Mutating a nanobody against a Cetobacterium protein

The target is a dinitrogenase iron-molybdenum cofactor biosynthesis domain-containing protein from Cetobacterium.

Target sequence: MKIAIVADNNKVSQHFGKAPGFFVYDGTNKTYYESIGHGAIPKQLKELGIDFVACGGIGEGAMNNLKEMNIKAFTGLEGFCDDIANGFFKQILVTGNSGCNSHDHSHHSHHSCNCKCGK

Starting nanobody, numbered sequentially along the chain like the target: QVQLQESGGGLVQAGGSLRLSCAASGTLSSIEIAGWYRQAPGKEREFVATIFDDDTLKYADSVKGRFTISRDNAKNTVYLQMNSLKPEDTAVYYCAVRDSSSRRPFFTFDYWGQGTQVTVSS

Predicted complex (target, then binder):
């Protein structure tokens, strides 16, 4: 299963439709994708086979698009994308990994694609 | 405050079916997230299925097409229909619930059941 987190730098974006891009976490890897335009992110997520998306804020239109695509949106989130992803994999999928973070000594570092930094 | 009670486990032959129930008692506001998890002896607990407050359903690849999660909001009860059971499905099955009013960190479940044994003989 894959979760995307719409990002403003390394923090979850408070504006889904205006986010410059998003991170995708698959439990092994972390990959960054740029938005290809305002309102384009739901279609990009669908084409990437994304199961879940996290954001701070999202408009009703984008929420409806995600639901039609069978993508579960988590809203009202704040903080670093890696912390949110680690929480998701640890609590919902019951794994120790979010992907792409094999060699970091800090869970706030997002230069890594790692599932070995789990608890 | 809230207690989860699983039922419906047991011994079944491969290819058989079981229906698990997870009834919540107490002062649950509503189910934001509910899930089924399983743990076989000597293995880590693993994800089986989740249902969300908008009725989005997600399944582990190993059970997709064989298992169905559902809920009855009036009874605060979560179900797992398990069809075409395999010996690999042998485990203790746990239900978990996150209350819609939860103040716990990201995706943390508020309540866990004690588990019900499912044994699939070949």
């Amino acid at each position: 299963m894959k979760i995307a987190i719409v990002a403003d730098n390394n923090k979850v974006s408070q504006h889904f439709g205006k986010a410059p891009g998003f991170f995708v976490y698959d439990g092994t890897n972390k990959t960054y994708y740029e938005s290809i335009g305002h309102g384009a992110i739901p279609k990009q997520l669908k084409e990437l086979g994304i199961d879940f998306v996290a954001c701070g804020g999202i408009g009703e239109g984008a929420m409806n698009n995600l639901k039609e695509m069978n993508i579960k949106a988590f809203t009202g989130l704040e903080g670093f994308c890696d912390d949110i992803a680690n929480g998701f994999f640890k609590q919902i999928l019951v794994t120790g990994n979010s992907g792409c973070n094999s060699h970091d000594h800090s869970h706030h570092s997002h230069h890594s694609c790692n599932c070995k930094c789990g608890k | 405050q809230v207690q989860l009670q699983e039922s419906g486990g047991g011994l079944v032959q491969a290819g058989g079916s079981l229906r698990l129930s997870c009834a919540a008692s107490g002062t649950l506001s509503s189910i934001e997230i509910a899930g089924w998890y399983r743990q076989a002896p000597g293995k880590e607990r693993e994800f089986v299925a989740t249902i969300f407050d908008d009725d989005t359903l997600k399944y582990a690849d190993s059970v997709k097409g064989r298992f169905t999660i559902s809920r009855d909001n009036a009874k605060n009860t979560v179900y797992l229909q398990m069809n075409s059971l395999k010996p690999e499905d042998t485990a203790v099955y746990y239900c978990a619930v996150r209350d819609s009013s939860s103040r716990r960190p990201f995706f943390t479940f508020d309540y866990w059941g004690q588990g019900t044994q499912v044994t699939v003989s070949s």

Nothing here rests on binding measurements; every structure and every effect is a prediction.

The first candidate carries S30G, in CDR1, where the serine has no lasting contact with the target. The mutation is predicted to be neutral, and the starting design remains the parent sequence. Glycine finds no partner either, although the nanobody sits a little differently and its framework R45 leaves target V94. The serine side chain seems to contribute little.

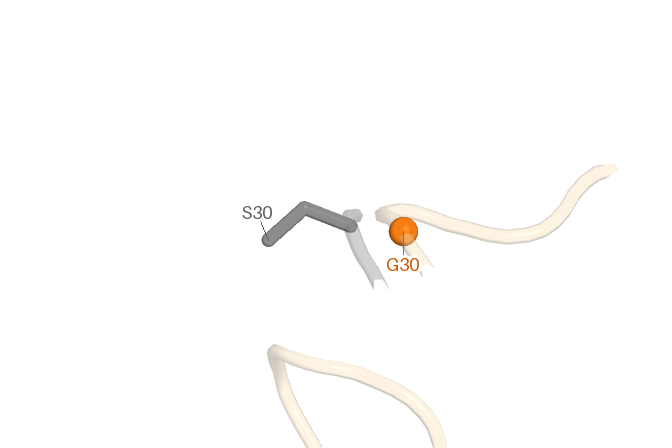
S30G, with the old side chain in gray and the new residue in orange; target residues, blue in these close-ups, are too distant to be drawn here. Here and below, any dashes link polar atoms that lie close in one sampled model; the text follows the consensus of the predictions, so the two can differ.

T50F replaces a CDR2 threonine that only grazes target I92. This candidate ranks level with the parent sequence and is set aside. The ring does settle against I92, but the nanobody moves. Its E44 gains target T95 and its F106 gains target F74 and F88, while its F47, D54 and F107 lose target L93, K72 and G87, respectively. The gains and losses plausibly cancel.

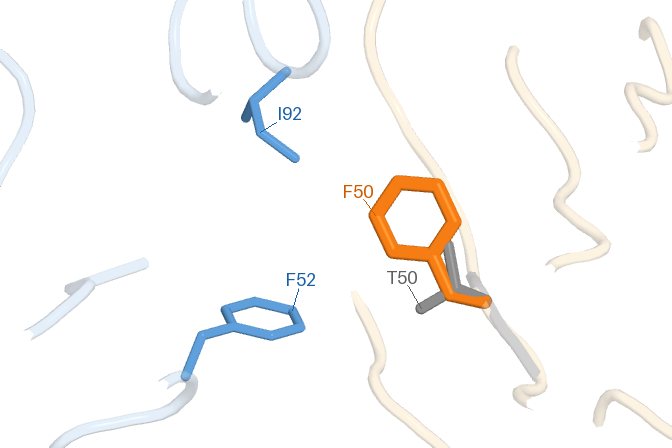
T50F beside target F52 and I92, with the old binder laid onto the new pose.

F52T changes the nanobody's F52, a CDR2 residue that lies against the target's own F52 and against K72 and F74, all on strands. By the model, the candidate is far less likely to bind, and it is dropped. It has no reliable placement on the target, so there are no new contacts to read. A small, polar threonine probably cannot cover a patch made of aromatic rings and the hydrocarbon stem of a lysine.

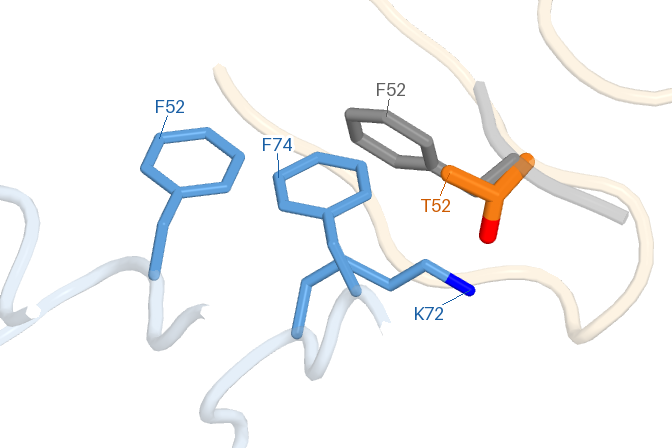
F52T with target F52, K72 and F74, the variant laid onto the earlier design's pose.

In CDR3, T108V alters a threonine that brushes target Q91. The candidate outperforms the starting design in silico and becomes the parent sequence. Valine rests properly against Q91, although nanobody R45 loses target V94. The two side chains have nearly the same shape, with a methyl in place of a hydroxyl, so the likely gain is a better nonpolar fit against the glutamine's methylene groups.

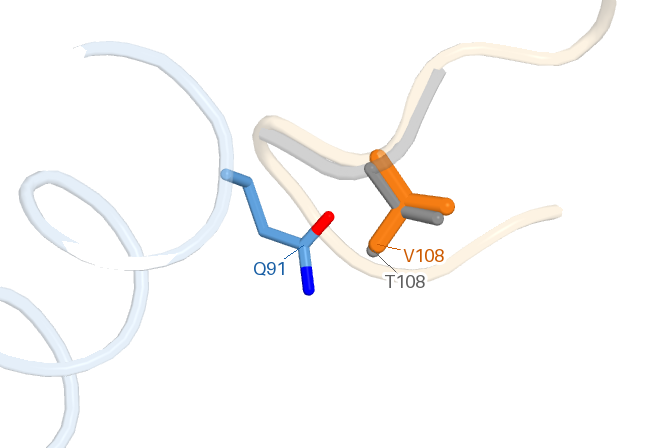
T108V next to target Q91.

Next door, F109L replaces a CDR3 ring that leans on target I92. The ranking is essentially unchanged, and the parent sequence keeps its phenylalanine. Leucine makes only glancing contact with Q91 and I92. Since that costs nothing apparent, close packing from position 109 seems dispensable, perhaps because nanobody I33, Y37 and F107 also surround I92.

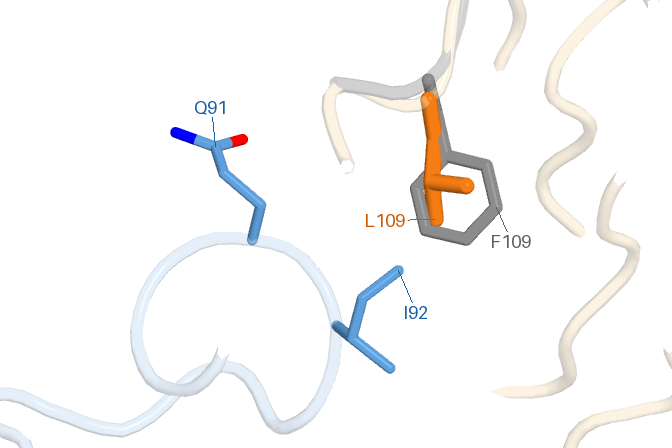
F109L with target Q91 and I92.

F52V returns to the CDR2 phenylalanine that covers target F52, K72 and F74. The mutation is predicted to be strongly deleterious and is discarded. As with threonine, no dependable complex emerges. Valine is fully nonpolar, so the threonine's hydroxyl cannot be the whole explanation; both residues are short and branched, and the site probably needs the reach and flat face of the ring.

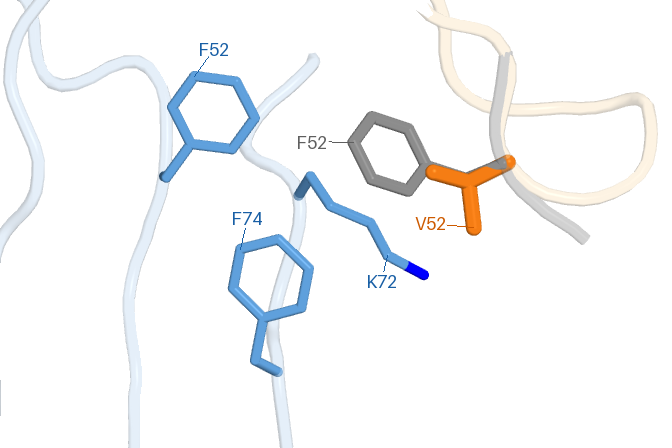
F52V with target F52, K72 and F74, the variant laid onto the earlier design's pose.

Y59D puts an acid in place of a CDR2 tyrosine that just reaches target M1. By the model, this candidate is about as likely to bind as the parent sequence, which stays. Aspartate has the same faint contact with M1. Indifference to so different a side chain suggests a position at the margin of the interface.

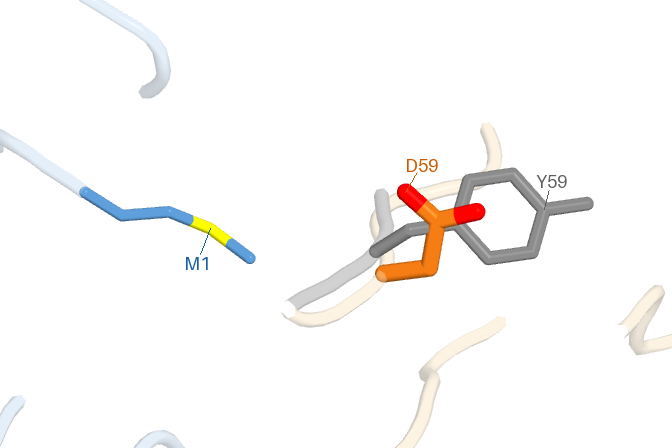
Y59D near target M1.

F107P changes the CDR3 phenylalanine that spans target F74 on a strand and the helical residues I84, G87, F88, Q91 and I92. The candidate ranks far worse and is not kept. Proline still meets G87, F88 and I92, but F74, I84 and Q91 are lost. The phenylalanine appears to fill a hydrophobic hollow between strand and helix, where the glycine leaves room for a ring. Proline is too short to do that, and may also constrain the loop unfavorably.

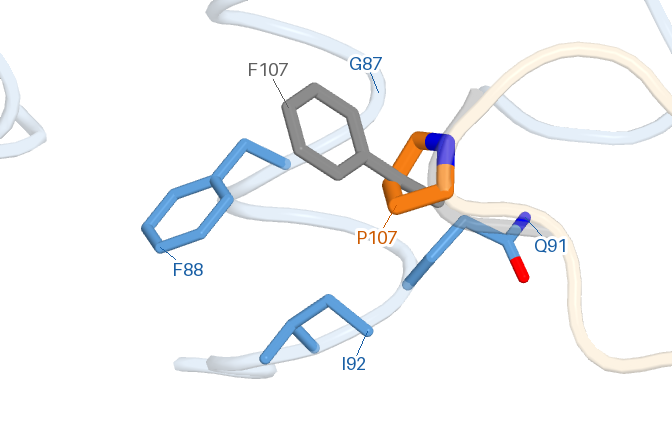
F107P with target G87, F88, Q91 and I92, the old binder laid onto the new pose.

The next candidate combines S30G+L57T+S101A+F106P. In the parent sequence, S30 in CDR1 and S101 in CDR3 have no persistent target partner, L57 in CDR2 skims target N70, and F106 in CDR3 lies against target L77. Together the mutations are predicted to be beneficial, and all four pass into the new parent sequence. G30 and A101 remain out of contact, T57 still skims N70, and P106 keeps L77, so the contacts do not explain the gain. Proline might stiffen CDR3 just ahead of F107, but no single mutation can be credited; only S30G has been tried alone, and it was neutral then.

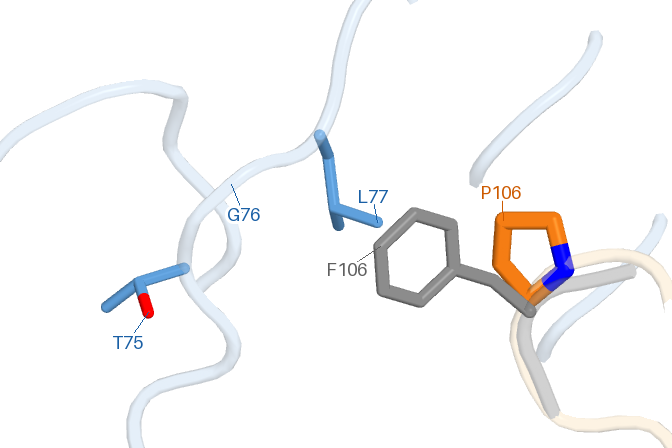
F106P with target T75, G76 and L77.

T56I replaces a CDR2 threonine that sits against target K72. This candidate is more likely to bind, by the model, and takes over as the parent sequence. Isoleucine keeps K72 and extends to K67 on a target helix. Lysines are charged only at their tips, and a longer nonpolar side chain can probably lie along both stems while leaving the K72 amino group to nanobody D53 and D54.

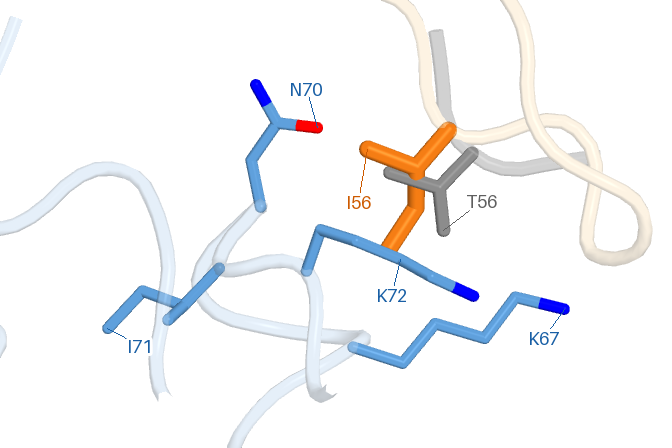
T56I among target K67, N70, I71 and K72.

T50L revisits the CDR2 threonine at the edge of target I92. In silico it neither outperforms nor underperforms the parent sequence, and T50 stays. Leucine makes fuller contact with I92, and nanobody K58 gains a hydrogen bond to the backbone of target D51. With both phenylalanine and leucine reaching I92 to no advantage, extra packing from this position seems to be worth little.

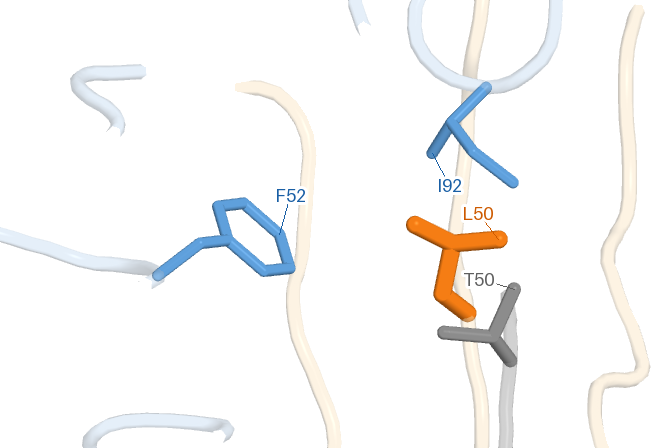
T50L beside target F52 and I92.

With Y59Q, the CDR2 tyrosine that brushes target M1 becomes a glutamine. The mutation is predicted to be neutral and is not carried forward. The contact with M1 remains slight, and the hydrogen bond from nanobody K58 to the target D51 backbone appears here too. The result agrees with the aspartate in suggesting that little depends on this side chain.

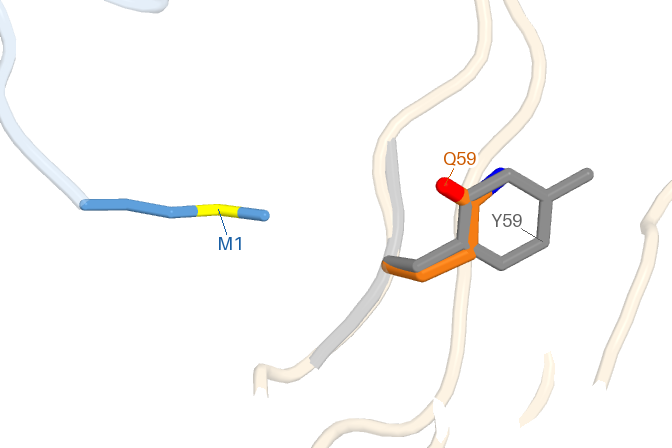
Y59Q near target M1.

F109L is now tried in the current parent sequence, where the CDR3 phenylalanine still rests on target I92. The candidate ranks about the same, so F109 is retained. Leucine again only grazes Q91 and I92, while nanobody K58 picks up packing against target N70. The tolerance for a smaller hydrophobic residue thus holds in both backgrounds.

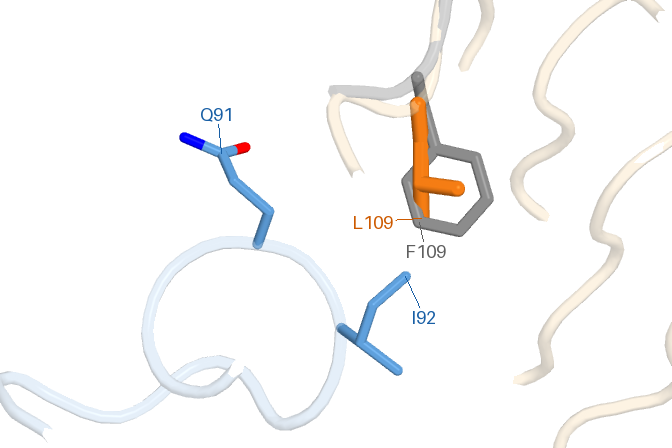
F109L with target Q91 and I92.

F52Y+K58H+F107D+F109Q alters CDR2 and CDR3 together. Nanobody F52 covers target F52, K72 and F74. Nanobody K58 lies along target M1, D51 and F52, with a salt bridge to D51 and a hydrogen bond to the N70 backbone. F107 fills the hollow between target F74 and the helix, and F109 leans on target I92. The candidate underperforms by a wide margin in silico and is rejected. The model cannot place it with any certainty. An aspartate in a hydrophobic hollow is an obvious suspect, and the shorter, mostly uncharged histidine is unlikely to preserve the salt bridge. Still, the mutations are not separated, so we cannot tell whether a tyrosine at 52, for example, would be tolerated alone.

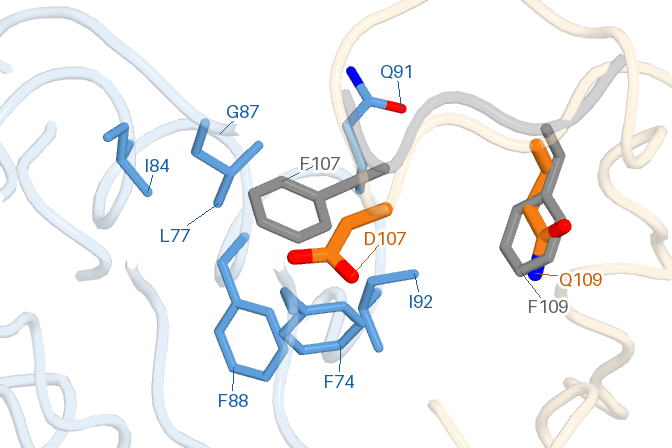
F107D+F109Q with target F74, L77, I84, G87, F88, Q91 and I92, the variant laid onto the earlier design's pose.

D54T removes a CDR2 aspartate that lies against target K72, forms a salt bridge with it, and makes a backbone hydrogen bond with target K67. The predicted effect is neutral, and the parent sequence stands. Threonine stays against K72 but loses both polar interactions, and the nanobody repositions. Its E32 now contacts K72 and forms a salt bridge, while its I56 trades target K67 for target F52. Nanobody F47 also loses target M1, and nanobody F52 loses K72. The substitute acid may be what offsets the loss.

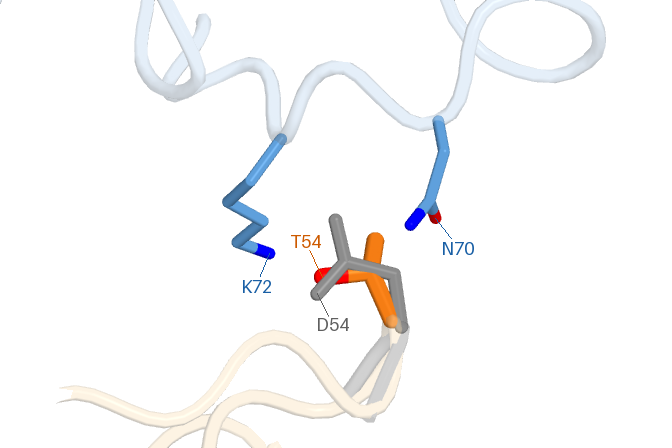
D54T with target N70 and K72, the old binder laid onto the new pose.

The best design overall is therefore the candidate that introduced T56I, which carries S30G+T56I+L57T+S101A+F106P+T108V. It ranks far better than the starting nanobody, and its interface is predicted with confidence.

Final sequence: QVQLQESGGGLVQAGGSLRLSCAASGTLSGIEIAGWYRQAPGKEREFVATIFDDDITKYADSVKGRFTISRDNAKNTVYLQMNSLKPEDTAVYYCAVRDSASRRPPFVFDYWGQGTQVTVSS

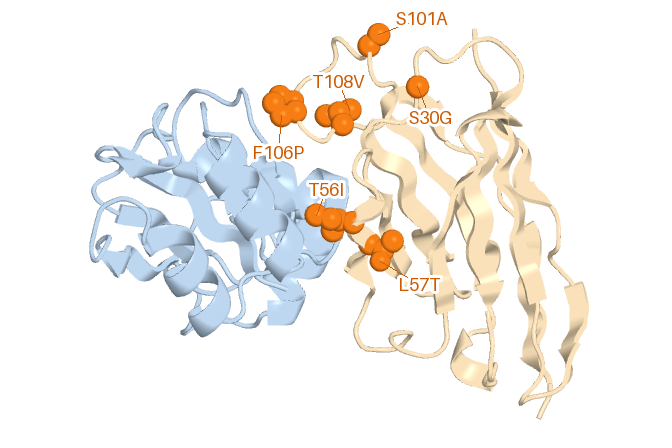
The whole final complex, with the target in pale blue, the nanobody in pale orange and the side chains that differ from the start as orange spheres.

For this target, the predictions favor two aromatic anchors: nanobody F52 over target F52, K72 and F74, and nanobody F107 between target F74 and the helical stretch from I84 to I92. Around them they favor modest nonpolar side chains, with valine at 108 against target Q91 and isoleucine at 56 along target K67 and K72. Proline at 106 is compatible with contact to target L77, though its own contribution is unknown. The modelled interface also uses nanobody I33 and Y37 at target I92, with Y37 hydrogen bonding to its backbone, and nanobody F47 against target M1 and L93; none of these was mutated.

The modelled charges are complementary, with acids near target K72, where D54 itself appears replaceable, and nanobody K58 paired with target D51. Positions 30, 50, 59 and 109 tolerate the single substitutions tried but gain nothing from them. What the predictions most clearly disfavor is shrinking either aromatic anchor, or changing both anchors together with K58 and F109 to the more polar or less charged residues tried here.